The target is a sulfotransferase family protein.

Target sequence: MKYIFVAGAPGSKWSSVCKNIYYSDSIDQTDASEDREYWHDASGQLDLMHIGAYFDPGMEFGDFFDNINKYTKEECEVEFDRPFSGEGVRIIKSHVFAHHIDFLKDNWPDCPIVLVHRDNDACIGWWVRCGHFDITYPLYHKYYVNLKEMSKIIDDQNRDIVNAWKRYGGISPRDNRDLADILKINQPSEEYEQDYNLKDIGVKVI

Starting minibinder sequence: RRRREDRERREEIKQELKEALEDLDERLDDAEEEYEDAKKNGDVDEEIEEYFERKRERLEELQEEMEEIFEKFLKRM

This is the structural model for those sequences.
């Protein structure tokens, strides 16, 4: 198992799900960087921060992810591996993976995919609370122009996640310790409960 | 049990939307306070006036859109 893929719509609290597995001894944490931490300073919510690399079009990594199915497994791995220099399983998270679940399963059948689903309206609410409408990331605004376009993006990504659940089945963790067990990684040294619980968020591992 | 879990889930979604609206109200208040502070310090010129006007207009537009989403959600509950 080389990778753990994570997909979730904007506002799904998918980063919180990632945080609950990130600090395991099994995980390569060298993608974390003080220079690459993405703060939501426009949101006024200092408790929210992204850790590690952010893989999506318009970010430092993942520019071709809209069209990832046009690339070979090996070409994708060059991009996946770029922010890492250590040992362990590498967490690759991208919003656009919601649209490429079959491609990931076909090329990395031995790698788990963590699918995070949250009601469309809850996603919108959380996205607003985080201040993502005011984020100044390079090119981020081409995806998050206004609330109507964000609602369409969220709806489309959530729909494809649910369809992947139907197609592949998957295992729902009962709690964060169960998530690590399903992923076959060492239990993380601490557990984040900040800003989510598994009752509010649908998580399945395929 | 399933009806209770569904009601609890809908209540959590409602709370998220309500808090988003409250946060937008707070951002509007903060923007007005920031503008008033700039005026007291004599730091306001034409560019700064336009900046605060655009900021307020954008936040009010988001608030209107969020109120619409919230009202539609309440009709579905």
């Amino acid at each position: 198992m080389k990778y753990i893929f994570v997909a979730g719509a904007p506002g799904s609290k998918w980063s919180s799900v990632c945080k609950n597995i990130y600090y395991s001894d099994s995980i390569d944490q060298t993608d974390a960087s003080e220079d690459r931490e993405y703060w939501h300073d426009a949101s006024g919510q200092l408790d929210l921060m992204h850790i590690g690399a952010y893989f999506d079009p318009g970010m430092e990594f993942g520019d071709f992810f809209d069209n990832i199915n046009k690339y070979t497994k090996e070409e994708c791995e060059v991009e996946f591996d770029r922010p890492f220099s250590g040992e362990g399983v590498r967490i690759i998270k991208s919003h656009v993976f919601a649209h490429h679940i079959d491609f990931l399963k076909d090329n990395w059948p031995d790698c788990p995919i963590v699918l995070v689903h949250r009601d469309n309206d809850a996603c919108i609410g959380w996205w607003v609370r985080c201040g993502h409408f005011d984020i100044t990331y390079p090119l981020y605004h081409k995806y998050y122009v206004n609330l109507k376009e964000m609602s369409k993006i969220i709806d489309d990504q959530n729909r494809d996640i649910v369809n992947a659940w139907k197609r592949y089945g998957g295992i729902s963790p009962r709690d964060n310790r169960d998530l690590a067990d399903i992923l076959k990684i060492n239990q993380p040294s601490e557990e984040y409960e900040q800003d989510y619980n598994l009752k509010d968020i649908g998580v399945k591992v395929i | 049990r399933r009806r209770r879990e569904d009601r609890e889930r809908r209540e959590e979604i409602k709370q998220e939307l309500k808090e988003a609206l409250e946060d937008l109200d707070e951002r509007l208040d903060d923007a007005e306070e920031e503008y008033e502070d700039a005026k007291k310090n004599g730091d306001v010129d034409e560019e700064i006036e336009e900046y605060f006007e655009r900021k307020r207009e954008r936040l009010e537009e988001l608030q209107e859109e969020m109120e619409e989403i919230f009202e539609k959600f309440l009709k579905r509950m």

Nothing here rests on measurement; all structures and outcomes are predicted.

## Trial 1: L59N+E65D

Both substitutions fall in the binder's second helix, where L59 rests on target F133 and E65 on target L147. In our computational screen, L59N+E65D is predicted to weaken binding. No reliable complex emerges, but the shorter, polar replacements probably cover these hydrophobic target residues less well.

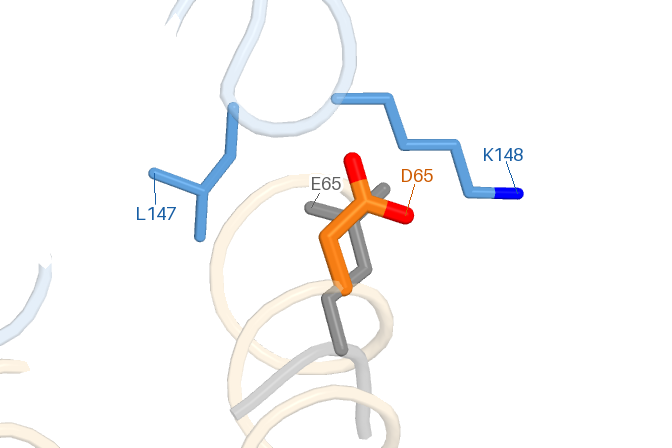
E65D is shown beside target L147 and K148, with the old side chain gray, the new one orange and target residues blue. Dashes in these pictures mark polar contacts in a single prediction; some don't hold up in repeat predictions, and the text doesn't count them.

## Trial 2: E16R+E19Y

In the first helix, binder E16 forms salt bridges with target R118 and R129, lies against A122, G125 and W126, and hydrogen-bonds to the W126 backbone. Binder E19 also pairs with R129. E16R+E19Y is predicted to strongly disfavor binding. The variant cannot be placed with confidence, plausibly because a positive charge now faces two target arginines.

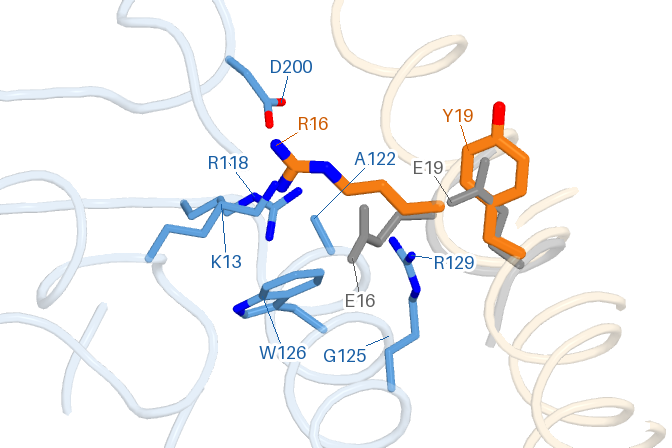
E16R+E19Y is overlaid on the earlier pose, near target R118, W126 and R129.

## Trial 3: L24N+R58W

Binder L24, in the first helix, touches target V128, while binder R58, in the second, hydrogen-bonds to the backbone of target F133. With L24N+R58W, the binder is expected to bind far less tightly. Its placement is uncertain, and either lost hydrophobic contact at 24 or a bulky, uncharged ring at 58 could be responsible.

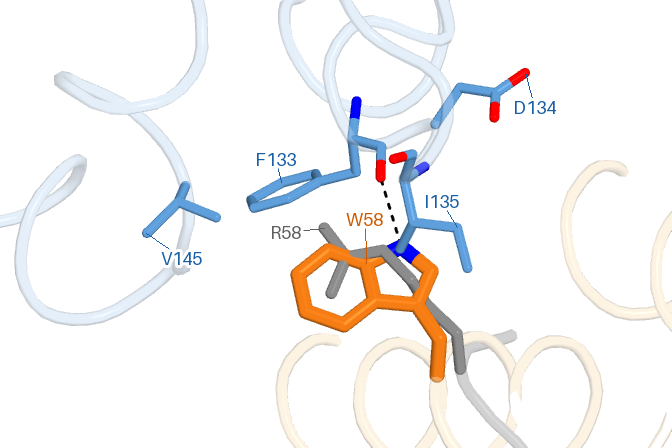
R58W is shown with target F133, D134, I135 and V145.

## Trial 4: E16H+L24Y

These substitutions replace the binder glutamate bridging target R118 and R129 and the leucine on target V128. Predicted association is strongly disfavored relative to the running best. No dependable structure results; histidine may suit the arginines poorly, and tyrosine may be too large for the leucine's place.

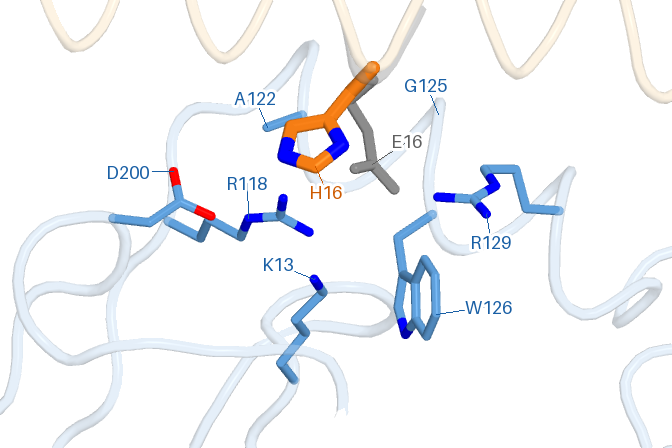
E16H is superimposed on the earlier pose, beside target R118, W126 and R129.

## Trial 5: E16K+E19L+R27K

All three original residues engage target R129: binder E16 and E19 through salt bridges, and first-helix R27 through a hydrogen bond to its backbone. R27 also touches target F133. When E16K+E19L+R27K is modeled, the complex is greatly destabilized. The new contacts are unresolved, though repulsion between binder K16 and the target arginines is a likely contributor.

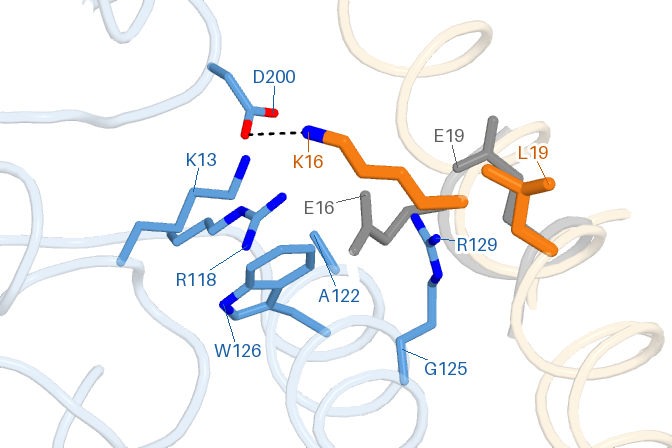
E16K+E19L appears with target R118, W126 and R129.

## Trial 6: E16D+R58E

This pair shortens the binder acid that reaches target R118 and R129 and reverses the charge beside target F133. Of the running best and this variant, the better predicted binder is by far the running best. With no trustworthy geometry, one can only infer that aspartate reaches too short, or that glutamate's inability to donate the backbone hydrogen bond matters.

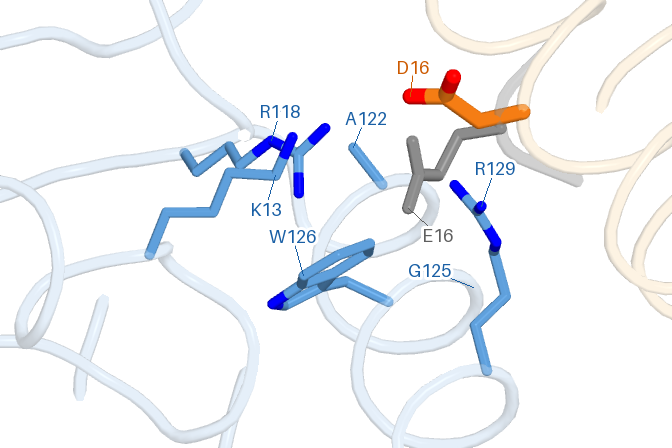
E16D is laid onto the earlier pose, near target R118 and R129.

## Trial 7: E12K+L24K

Binder E12, in the first helix, sits near the like-charged target D200, and binder L24 contacts target V128. E12K+L24K is computed to weaken binding greatly, leaving no clear binding mode. Any relief of repulsion at 12 may be outweighed by placing a charge against the hydrophobic valine.

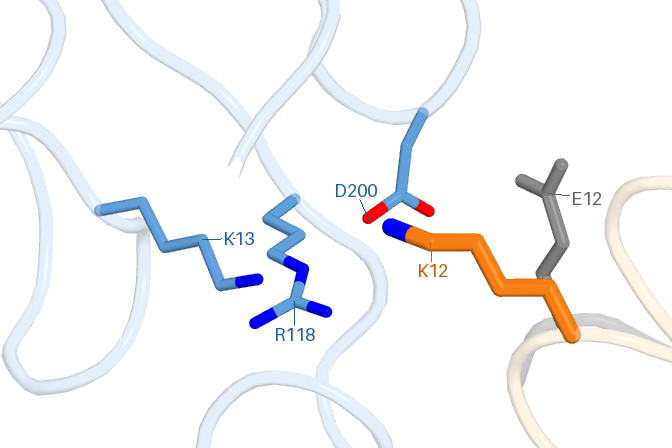
E12K is overlaid on the earlier pose, with target K13, R118 and D200.

## Trial 8: I13T+E16M+R58K

Binder I13, in the first helix, lies against target D119, D121 and A122; binder E16 pairs with the two arginines, and binder R58 bonds to the target F133 backbone. I13T+E16M+R58K is predicted to favor binding and becomes the running best.

T13 retains contact with target D121 and A122. M16 gives up the salt bridges but rests on target G125, W126 and R129, so an acid is not indispensable here. K58 keeps the hydrogen bond, leans on F133 and adds a salt bridge to target D134. Binder L24 and F73 also gain contacts with target F133 and D121, respectively. The new charge pair and a more polar residue beside the aspartates may both help, but neither effect is isolated.

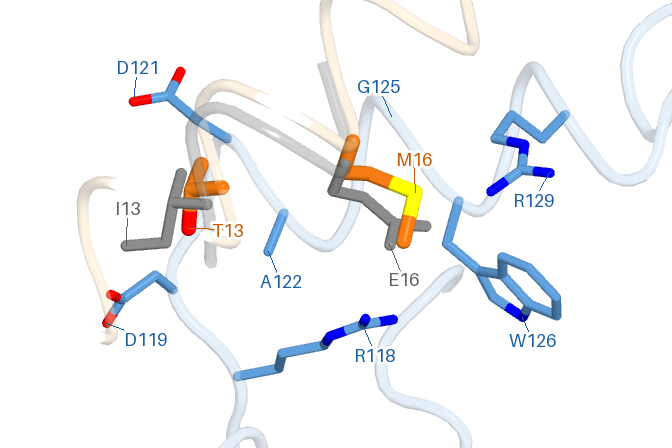
I13T+E16M is shown with target D121, A122, G125, W126 and R129.

## Trial 9: E12Q+F73T

These substitutions neutralize binder E12 near target D200 and remove the second-helix ring that touches target D121. With E12Q+F73T, the binder is expected to bind much less tightly. No convincing complex forms. Losing the phenylalanine may cost packing against the target or within the binder, although a role for E12 cannot be excluded.

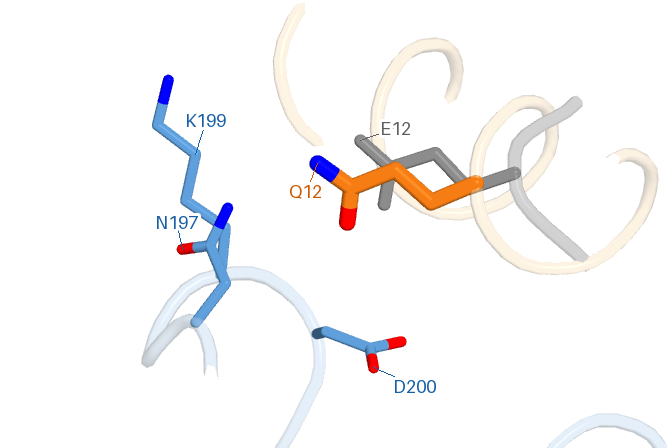
E12Q appears beside target N197, K199 and D200.

## Trial 10: E19D+K58L

Binder E19 pairs with target R129, and binder K58 engages target F133 and D134. For E19D+K58L, modeled association is heavily disfavored relative to the running best. The geometry is uncertain, but leucine can supply neither the lysine's salt bridge nor its hydrogen bond, and aspartate may reach R129 less well.

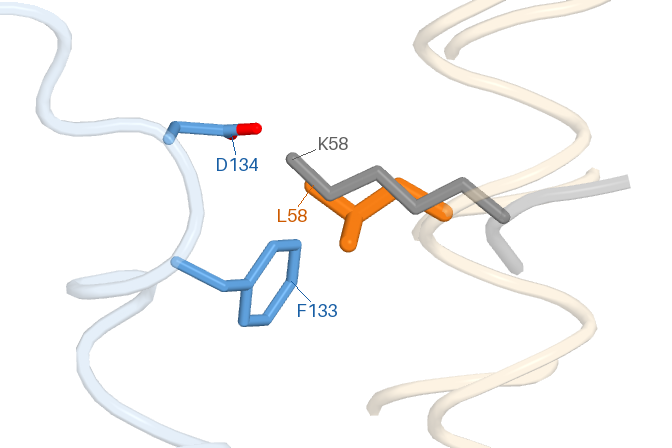
K58L is shown with target F133 and D134.

## Trial 11: L17Q+E19L

In the first helix, binder L17 rests against target D121, while binder E19 pairs with target R129. When L17Q+E19L is modeled, the complex is severely destabilized and has no well-defined arrangement. Glutamine may disrupt the packing at 17, though this trial cannot separate that from the lost salt bridge.

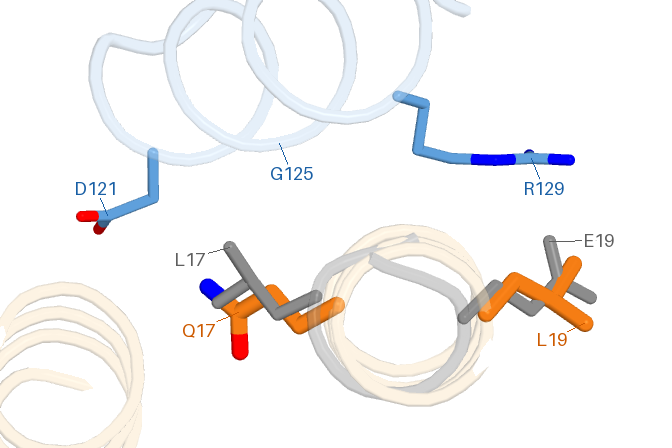
L17Q+E19L is superimposed on the earlier pose, near target D121, G125 and R129.

## Trial 12: R9L+L62I+M66I

Binder R9, in the first helix, grazes target D119 and K199. In the second, L62 touches target F133 and L147, and M66 covers target I124, V128 and L147. Of the two designs, the better predicted binder is the running best. L9 only brushes K199, I62 shifts to target V128, F133 and Y144, and I66 scarcely reaches the methionine's partners. The shorter, branched side chain at 66 probably leaves that patch underfilled.

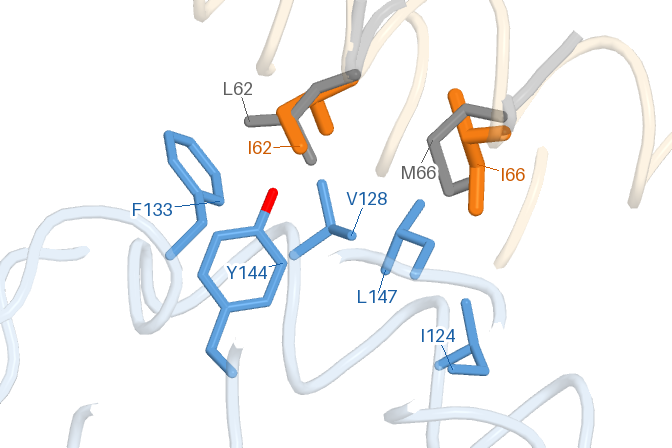
L62I+M66I appears with target I124, V128, F133, Y144 and L147.

## Trial 13: L59V+M66Q

These substitutions shrink the binder leucine on target F133 and put an amide against target I124, V128 and L147. L59V+M66Q is predicted to weaken binding sharply. No reliable contacts can be assigned, but both changes plausibly erode the second helix's hydrophobic face.

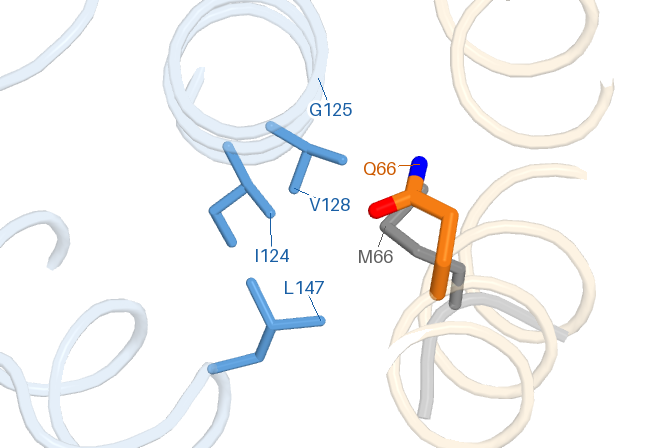
M66Q is shown beside target I124, G125, V128 and L147.

## Trial 14: M16E+E19L

Binder M16 lies on target G125, W126 and R129, and binder E19 forms a salt bridge with R129. M16E+E19L is computed to favor binding and is carried forward. E16 regains its bridges to target R118 and R129, while L19 still rests against R129. An acid seems better placed at 16, where it reaches both arginines, and leucine may suit the arginine's aliphatic stem. E19L is thus acceptable here, although trials 5 and 11, which lack E16, leave its individual effect unclear.

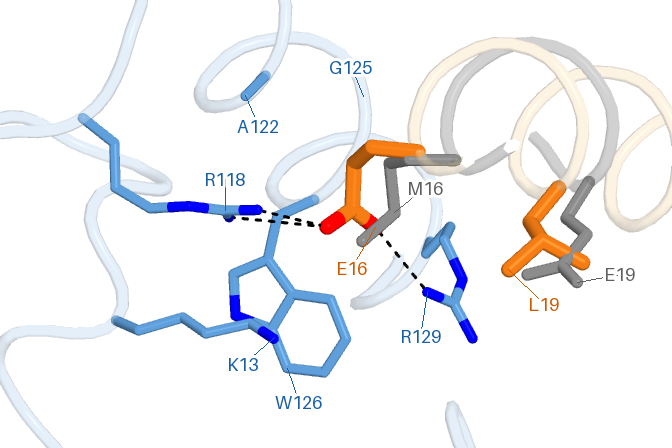
M16E+E19L appears with target R118, A122, W126 and R129.

## Trial 15: T13H+L17Y+R27K

Binder T13 now hydrogen-bonds to target D119, L17 touches target D121, and R27 engages target R129 and F133. With T13H+L17Y+R27K, the binder is expected to bind far less tightly. Its position is unresolved; the two rings may crowd the surface around D121, and lysine may cover F133 less well than arginine.

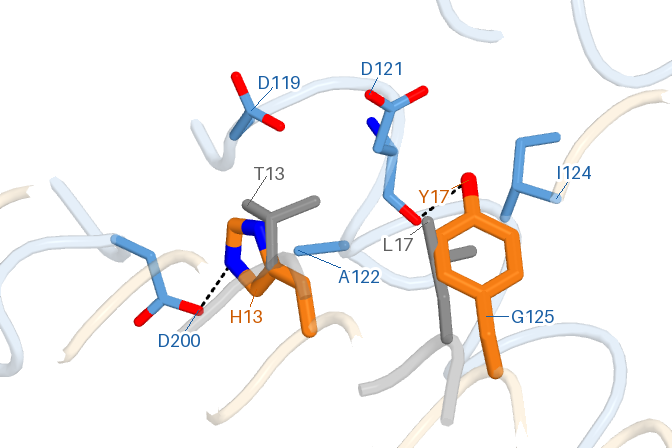
T13H+L17Y is shown near target D119, D121 and A122.

## Trial 16: A20M+L62F

Binder A20, in the first helix, fits against target G125, V128 and R129, and binder L62 touches target F133. For A20M+L62F, predicted association is strongly disfavored relative to the running best. No credible complex is found. Both side chains grow, and methionine in particular may prevent close approach to the target glycine.

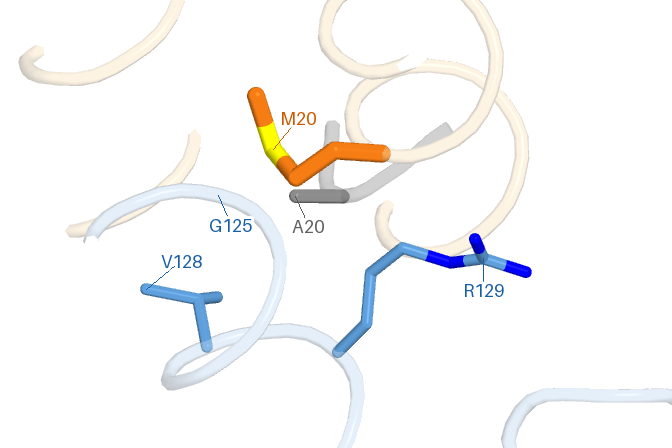
A20M appears with target G125, V128 and R129.

## Trial 17: R9H+L19Q+M66F

Binder R9 has no persistent partner at this stage, L19 lies on target R129, and M66 covers target I124, V128 and L147. When R9H+L19Q+M66F is modeled, the complex is greatly destabilized. H9 meets target D200, Q19 stays on R129, and F66 keeps the methionine's partners and adds target G125, while binder E16 loses target A122. These contacts do not explain so large a decline.

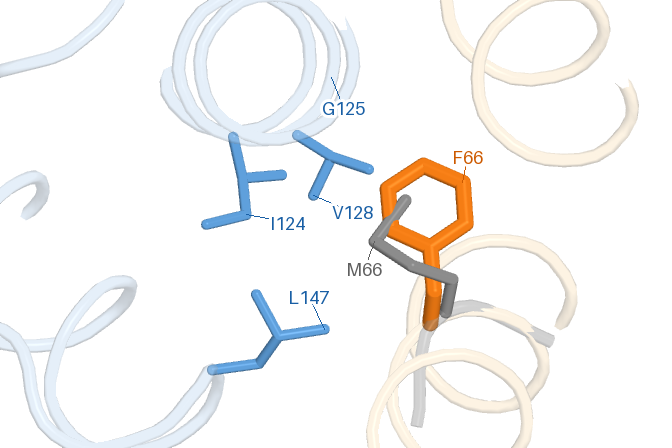
M66F is shown with target I124, G125, V128 and L147.

## Trial 18: R27W+L62V

Binder R27 hydrogen-bonds to the backbone of target R129 and, like binder L62, touches target F133. Of the two designs, the better predicted binder is the variant, which becomes the running best. W27 spreads across target A42, S43, R129 and F133, and V62 touches target V128 as well as F133. Binder A20 loses V128, and binder K58 loses its hydrogen bond and salt bridge. Broader packing by the indole, with a compact residue at 62, plausibly outweighs these losses, though the two contributions cannot be separated.

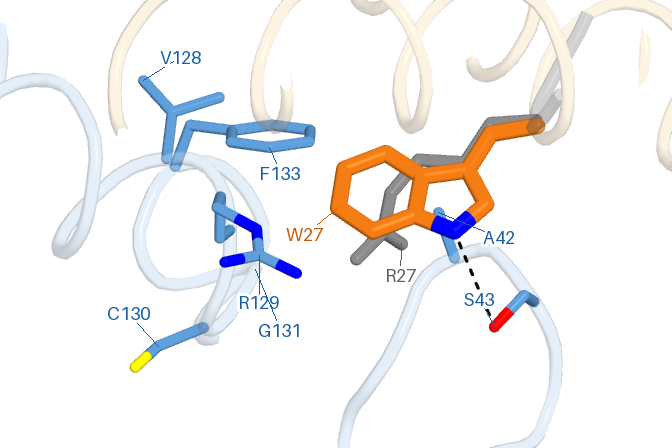
R27W appears with target A42, S43, R129 and F133.

## The resulting design and the target's preferences

The overall best design carries I13T+E19L+R27W+R58K+L62V. Its interface is modeled with confidence, and it is predicted to bind far better than the start.

Final sequence: RRRREDRERREETKQELKLALEDLDEWLDDAEEEYEDAKKNGDVDEEIEEYFERKREKLEEVQEEMEEIFEKFLKRM

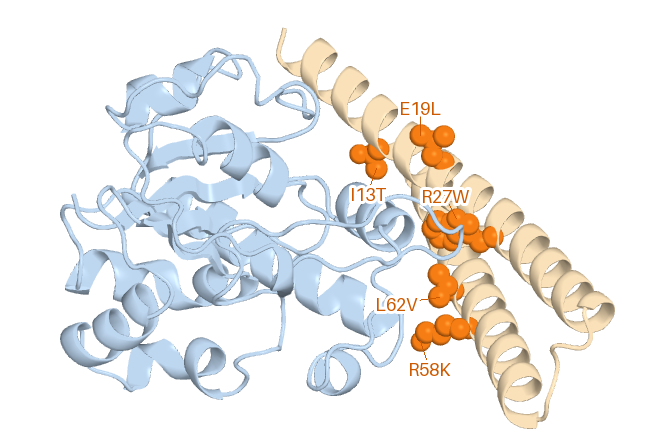
The final complex shows the target in pale blue and the binder in pale orange, with side chains that differ from the start as orange spheres.

Because every trial combines substitutions, preferences at single positions remain inferences. On the binder's first helix, the predictions favor glutamate at 16, bridging target R118 and R129, with binder D23 and L19 also engaging R129. They favor a small polar residue at 13 beside target D119, alanine at 20 against target G125, leucines at 17 and 24, and a broad aromatic at 27 reaching target A42, S43 and F133.

On the second helix, they favor lysine at 58, leucine at 59 and valine at 62 around target F133, and flexible methionine at 66 on target V128 and L147. Binder E65 and I69 add contact with L147, and binder R76 pairs with target D121; binder E12 and F73 appear best retained. The predictions argue against positive or shortened side chains at 16, added bulk at 13, 17 and 20, polar replacements at 17, 24, 59 and 66, and branched or aromatic residues at 66.